Target sequence, phosphoglycerate mutase from Actinomycetota: MTAGCTRKVPSKQLVLIRHAKSAYPVGVGDHERPLNKRGVRDGAAVGRWLAKSGLMNLKISVVVSSARRTQETWALINGEGIDVIARTEPWLYEASQQTILEVIRATPLEVEVLVIIAHNPGLEDVAVTIATNRESSSYLLLTEKYPTSGVTVFEVVEWSTLAADSALLTEFSVPRG

Starting sequence of the 63-residue minibinder: SLRRRVRKLMWTAYARDLRPELPPVPDPDGEDQGDPDAFVDTLSEEELEEYAAKLRALLAANQ

The two are predicted to dock like this:
Amino acid sequence: MTAGCTRKVPSKQLVLIRHAKSAYPVGVGDHERPLNKRGVRDGAAVGRWLAKSGLMNLKISVVVSSARRTQETWALINGEGIDVIARTEPWLYEASQQTILEVIRATPLEVEVLVIIAHNPGLEDVAVTIATNRESSSYLLLTEKYPTSGVTVFEVVEWSTLAADSALLTEFSVPRG
Amino acid sequence: SLRRRVRKLMWTAYARDLRPELPPVPDPDGEDQGDPDAFVDTLSEEELEEYAAKLRALLAANQ
């Protein structure tokens, strides 16, 4: 490479978050289930993890499923000093991996960090499908279980072309409070 | 894996508001009862086969 002629496509960061642990109160429909006490502590822990990551200081977009448990998870994250207005996307409630991919692919070019807060199985299916480094220890753990409050971070070349085997899994973290 | 497939069946049932009654799990904090992830984590391979069959039947009977 010659000086000043290196052309790397800048890495974009995709952050996938499964909502924190939720309660199962009698007579409450699935969309309206709240977080439980463990989930409140863990959601705050995710927020602290993200604040330390430095990712939230970049040009960021946050897209959150309409379900109560995902909205509450975001509120806890945001309460840890993240000063971001999220978009609520009802299409992310119990979305298939294809729907989640369509949301990601529609992300504006200028967004440097995209955060998706959503649900399994669609969320874990996206994570497993897009990863390039399928022999890494992080990938192997991910394929066993994507738990509540689980966070994956991927390096993405371009939102509009995100596909199978196209993003490097750089982090798999499960913050707990 | 079979455990992952059983989790997917459980999540599908819950999203349709078809919550099967679950046996108690060890739960010292009182926060895991009714939670399909916690329940599925307790199952042996043989039990996973049984619950996969039960969940498929539940889903089939309700649409």

The site on the target combined basic residues (Arg18, Lys21, Arg38, Lys145), the aromatic ring of Tyr24, and a patch formed by Asn120, Pro121, Glu124 and Asp125. The starting binder laid its first helix against this patch and met the basic residues with acidic side chains from a long loop and its second helix.

All structures and effects described here came from computational prediction of the interface, not from measurement. Each trial mutated the incumbent, the best binder so far, and its mutations were carried forward only if the variant did better.

Trial 1 tested Arg56Ala in the third helix, where the arginine had no stable contact with the target. The variant outperformed the starting design in silico and became the incumbent. Ala56 made no contact either, and binder Arg19 lost a hydrogen bond to the backbone of target Pro25, so the contacts did not explain the gain.

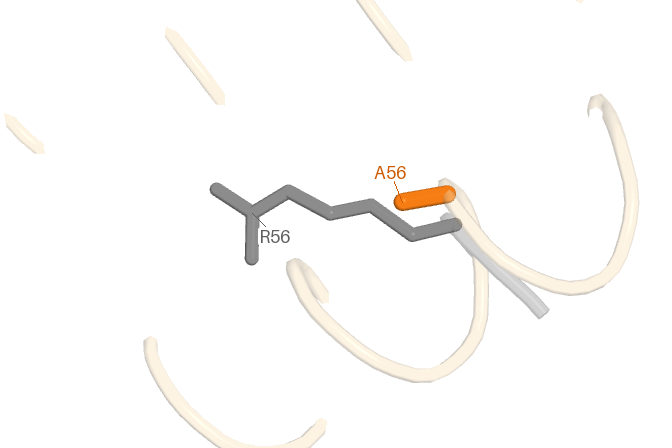
Arg56Ala, with the old side chain in gray and the new in orange; target residues, blue in close-ups, were too distant to draw. Each close-up shows one of several predicted models, with close polar atoms joined by dashes; the text counts only contacts that most of the models share.

Trial 2 introduced Glu31Ile/Asp32Glu in the loop. Glu31 had rested against target Arg38 and made a backbone hydrogen bond to target Asn36, while Asp32 had formed a salt bridge with target Lys21. This variant was expected to be a weaker binder. Ile31 made no lasting contact, and Glu32 exchanged the bridge for a hydrogen bond to target Asn36. A new bridge from binder Asp29 to target Arg41 apparently did not compensate.

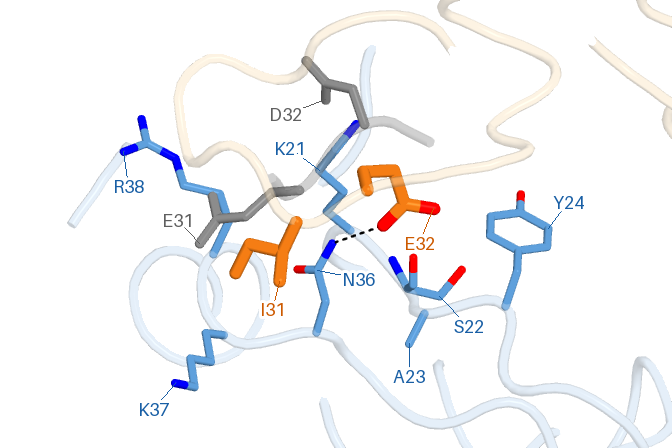
Glu31Ile/Asp32Glu with target Lys21, Asn36, Arg38 and their neighbors.

Trial 3 combined Ala15Ser/Asp37Glu. Ala15, in the first helix, had touched target Glu94; Asp37, in the second, had paired with target Arg18 and lain against target Lys145. The variant outperformed the incumbent in silico, and both mutations were kept. Ser15 retained its contact, while Glu37 formed salt bridges to both basic residues. Its extra methylene probably supplied the reach, although a contribution from Ser15 could not be excluded.

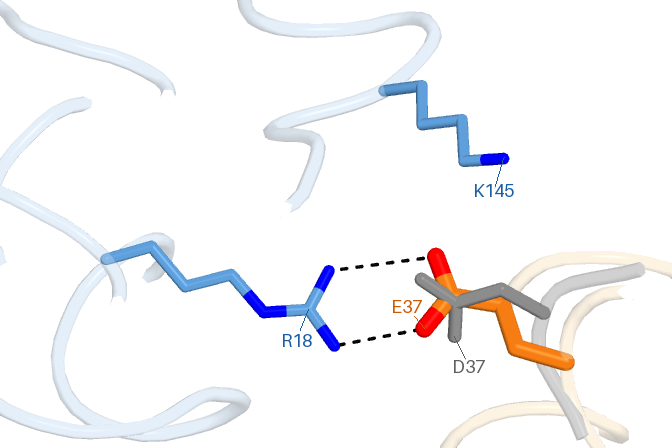
Asp37Glu with target Arg18 and Lys145.

Trial 4 made Glu46Ala at a third-helix position outside the interface. Predicted binding was about the same, and the incumbent stood. Ala46 also stayed clear of the target, suggesting that this charge contributed little.

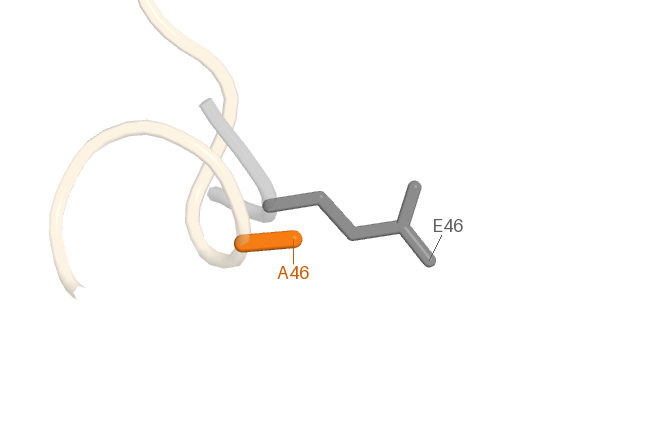
Glu46Ala, with no target residue near enough to show.

Trial 5 tested Arg5Glu/Asp32Gly. Arg5, in the first helix, had no regular target partner, whereas Asp32 had paired with target Lys21. The variant performed on a par with the incumbent in silico and was not retained. Neither new residue engaged the target, but binder Arg19 gained contacts with target Tyr24. The lost bridge may have been dispensable, or offset by other changes.

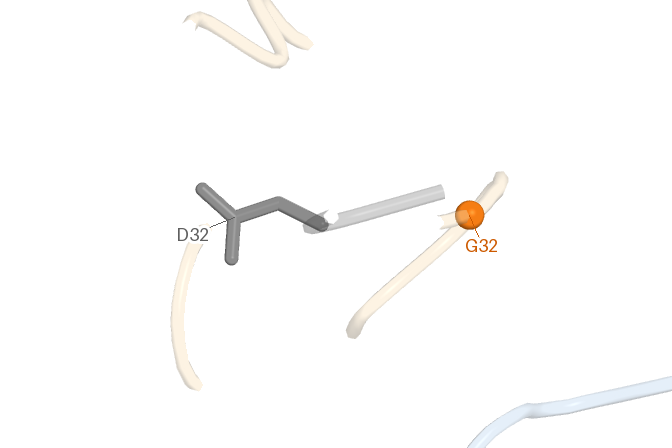
Asp32Gly, with the old binder superimposed on the new pose and no target residue close enough to draw.

Trial 6 introduced Arg5Glu/Thr12Arg/Asp32Glu/Leu55Tyr, spanning the first helix, loop and third helix. Of the old residues, only Asp32 had a consistent partner, target Lys21. Expected to be a stronger binder, this variant became the incumbent. Glu32 kept the salt bridge, unlike in trial 2, the other three remained unengaged, and binder Asp17 gained contact with target Gly29. These small differences did not clearly explain the improvement, and no single mutation could be credited.

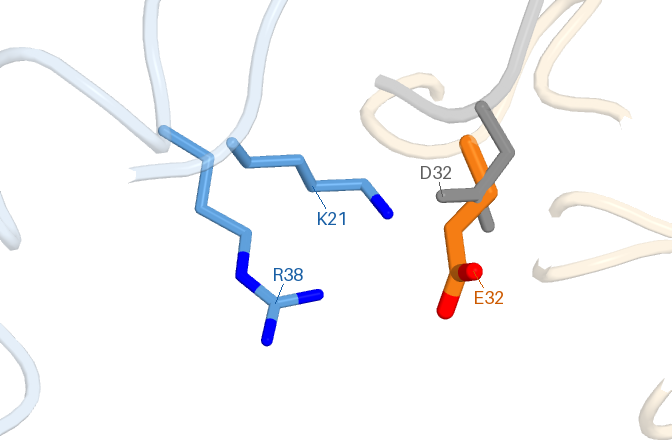
Asp32Glu with target Lys21 and Arg38.

Trial 7 paired Tyr14Thr/Asp35Glu. Tyr14 in the first helix and Asp35 in the loop had both lain against target Tyr24, and Asp35 had also bridged to target Lys21. The variant greatly underperformed in silico and could not be placed reliably on the target. Removing an aromatic ring while lengthening the acid may have spoiled the fit around target Tyr24.

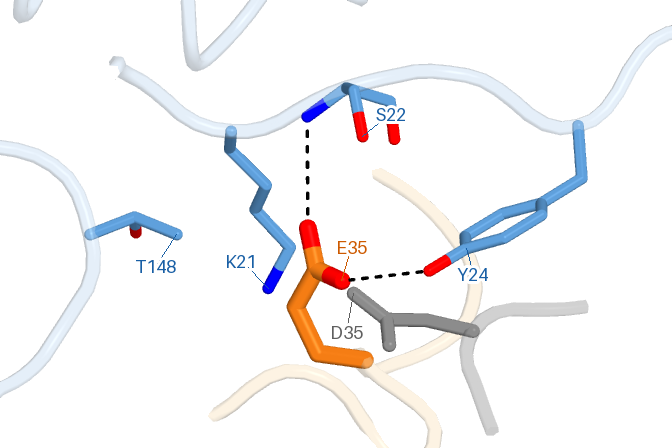
Asp35Glu with target Lys21, Ser22, Tyr24 and Thr148.

Trial 8 made Glu31Gln/Asp35Trp in the loop. In the incumbent, Glu31 touched target Arg38 and paired with target Arg41, while Asp35 engaged target Lys21 and Tyr24. The result was expected to be a much weaker binder. Gln31 only grazed target Lys37. Trp35 lay against target Lys21 and Tyr24 and hydrogen-bonded to the backbone of target Ser22, but the salt bridges from binder positions 31, 32 and 35 were gone. Added bulk seemed a poor substitute for charge pairing on this basic surface.

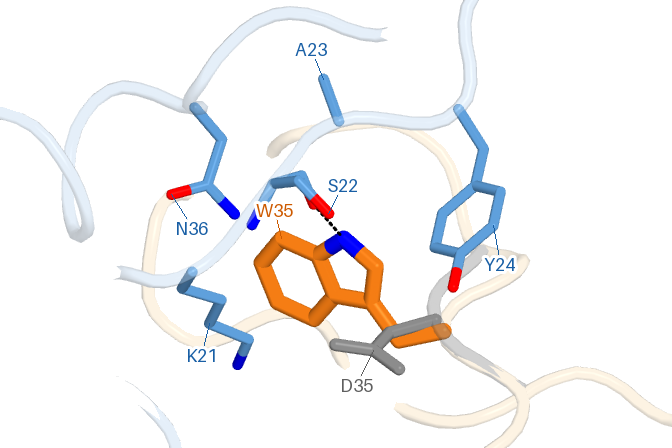
Asp35Trp with target Lys21, Ser22, Ala23, Tyr24 and Asn36.

Trial 9 tested Lys8His/Trp11Tyr/Asp17Arg/Pro36Met. In the first helix, Lys8 had touched target Pro121, and Trp11 had covered target Asn120, Pro121 and Glu124. Loop residue Asp17 had met target Gly29 and the Asp30 backbone, and Pro36, in the second helix, had rested on target Tyr24. The variant underperformed by a wide margin in silico. No dependable binding arrangement emerged, leaving the responsible mutations unidentified.

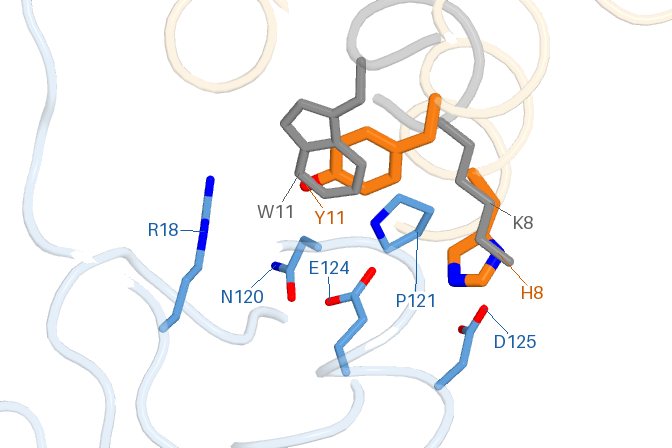
Lys8His/Trp11Tyr with target Arg18, Asn120, Pro121, Glu124 and Asp125.

Trial 10 introduced Glu32Gly/Glu37Asp. Glu32 had bridged to target Lys21, and Glu37 to target Arg18 and Lys145. A much weaker binder was predicted. Gly32 had no partner, Asp37 kept its bridge only to target Arg18, and binder Glu31 lost its hold on target Arg38 and Arg41. Because glycine at position 32 had been tolerated in trial 5, the shorter acid at position 37 was the likelier cause, although the backgrounds differed.

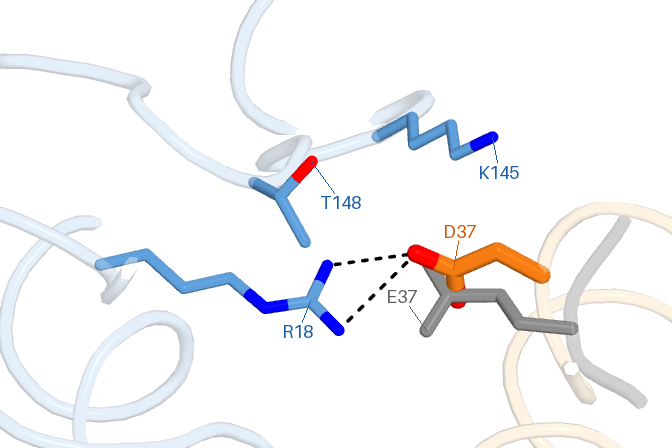
Glu37Asp with target Arg18, Lys145 and Thr148.

Trial 11 made Trp11Gln alone, replacing the indole that covered target Asn120, Pro121 and Glu124. In silico, the variant underperformed severely. Gln11 touched only target Asn120, and binder Asp17 lost contact with target Gly29. A flexible amide probably could not replace the broad, flat surface that an aromatic ring offers a proline.

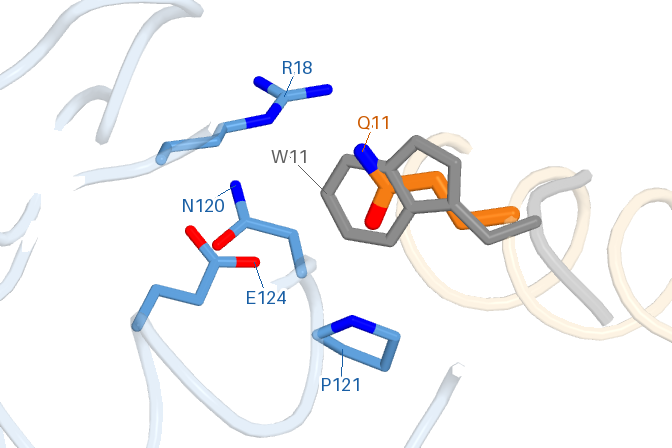
Trp11Gln with target Arg18, Asn120, Pro121 and Glu124.

Trial 12 combined Ser15Asn/Glu37Asn. Ser15 had sat against target Glu94, and Glu37 had paired with target Arg18 and Lys145. This variant was expected to be a far weaker binder, and its position on the target was uncertain. The shorter, neutral Asn37 could form neither salt bridge, a plausible cause, though crowding by Asn15 might also have contributed.

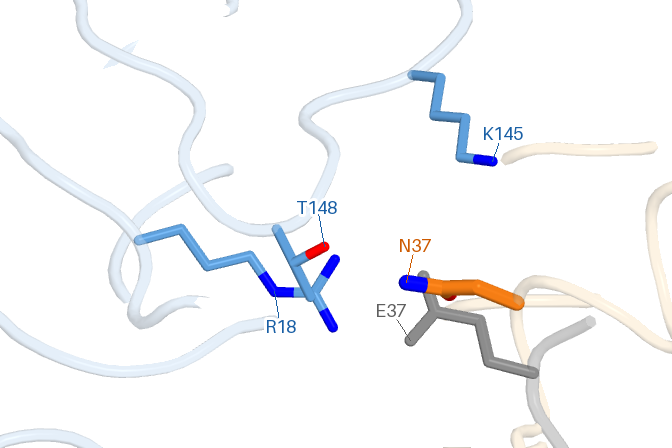
Glu37Asn with target Arg18, Lys145 and Thr148.

Trial 13 isolated Trp11Tyr, at the position facing target Asn120, Pro121 and Glu124. The variant roughly matched the incumbent in silico, and tryptophan was retained. Tyr11 no longer reached target Glu124, but it lay against target Asn120 and Pro121 and hydrogen-bonded to the asparagine. A smaller aromatic ring thus appeared sufficient, and this mutation alone did not account for trial 9.

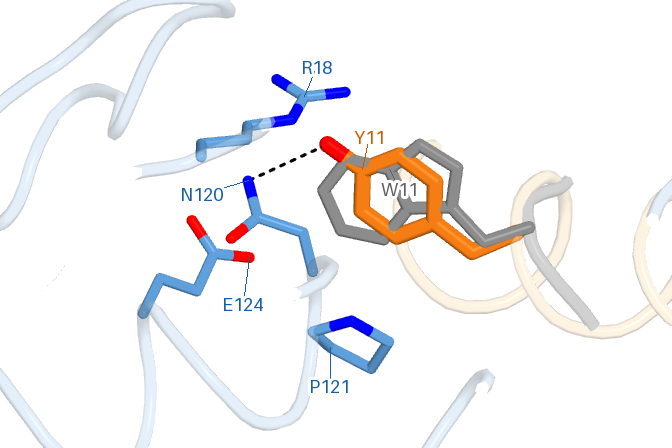
Trp11Tyr with target Arg18, Asn120, Pro121 and Glu124.

Trial 14 tested Asp35Tyr, replacing the loop acid that paired with target Lys21 and touched target Tyr24. The variant underperformed in silico. Tyr35 still contacted both residues but formed no salt bridge, which suggested that the charge mattered beyond simple contact.

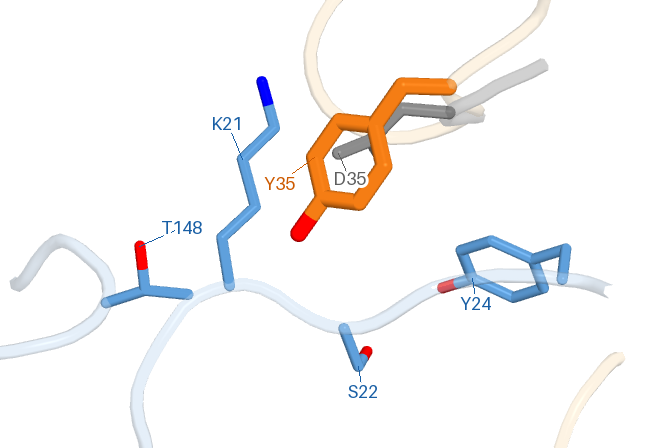
Asp35Tyr with target Lys21, Ser22, Tyr24 and Thr148.

Trial 15 introduced Trp11Gln/Glu31Gly/Glu32Gly/Tyr55Phe. Trp11 had covered the patch around target Pro121, Glu31 and Glu32 had bridged to target Arg41 and Lys21 respectively, and Tyr55 had no target partner. The variant was expected to be a weaker binder. Gln11 again reached only target Asn120, the glycines made little or no contact, and Phe55 stayed out of the interface. The lost ring and charges probably explained the decline. Binder Asp29 gained contact with target Arg38, but why the penalty was smaller than for Trp11Gln alone remained unclear.

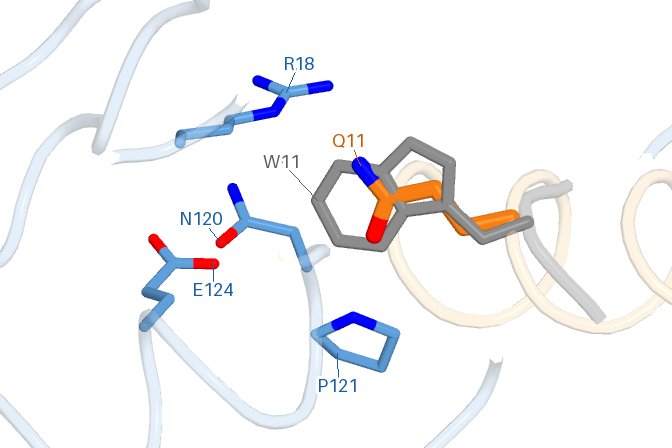
Trp11Gln in the combined variant, with target Arg18, Asn120, Pro121 and Glu124.

Trial 16 made Tyr14Glu/Glu32His/Asp35Ile/Glu37Arg. Tyr14 and Asp35 had touched target Tyr24, Glu32 and Asp35 had paired with target Lys21, and Glu37 with target Arg18 and Lys145. The variant underperformed heavily in silico, with no trustworthy model of the complex. Removing these acids and placing an arginine beside positive target residues probably undermined charge complementarity, though the individual effects were not separable.

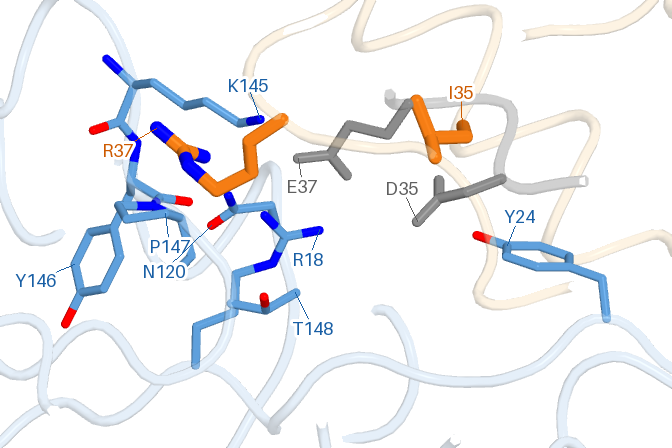
Asp35Ile/Glu37Arg superimposed on the earlier design's pose, with target residues including Arg18, Tyr24 and Lys145.

Trial 17 tested Pro36Asp, where the proline had rested on target Tyr24. A weaker binder was expected. Asp36 still touched the tyrosine, as binder Arg19 now did, but Arg19 lost its hydrogen bond to the backbone of target Val28. Proline's rigid, nonpolar ring probably suited the aromatic side chain better than a carboxylate did.

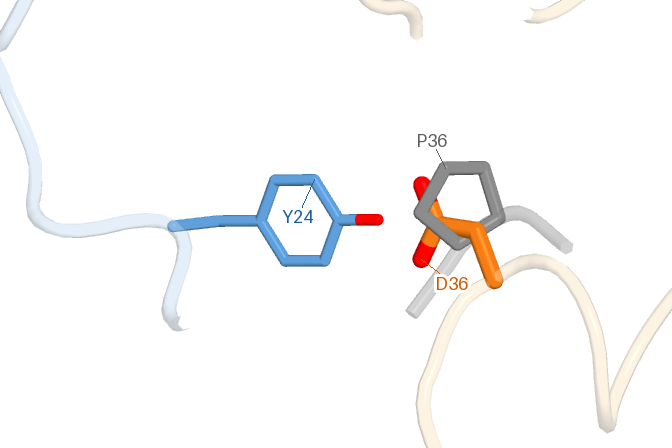
Pro36Asp with target Tyr24.

The best design was the incumbent from trial 6, carrying Arg5Glu/Thr12Arg/Ala15Ser/Asp32Glu/Asp37Glu/Leu55Tyr/Arg56Ala. It far outperformed the starting design in silico, and its interface was predicted with confidence.

Final sequence: SLRREVRKLMWRAYSRDLRPELPPVPDPDGEEQGDPEAFVDTLSEEELEEYAAKYAALLAANQ

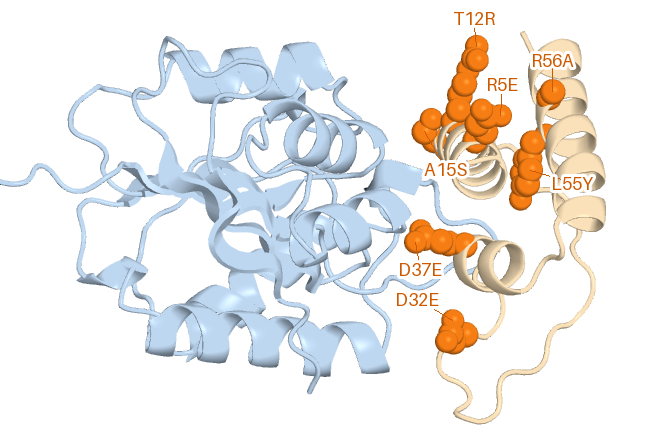
The final complex, with the target in pale blue, the binder in pale orange and side chains that differ from the start as orange spheres.

Overall, the predictions favored acidic binder side chains facing the target's basic residues, together with ring-shaped side chains against target Pro121 and Tyr24. At binder position 37 they favored glutamate, long enough to bridge target Arg18 and Lys145, although it was never changed alone. Single mutations supported an aromatic residue, tryptophan or tyrosine, at position 11, aspartate at position 35 opposite target Lys21, and proline at position 36 against target Tyr24. Evidence for keeping binder Tyr14 and Glu31 came only from combined mutations, and position 32 tolerated glycine in one background. The changes to avoid, according to the predictions, were glutamine at position 11, aspartate at position 36, a bulky neutral residue at position 35, and combinations that shortened, neutralized or reversed the acid at position 37.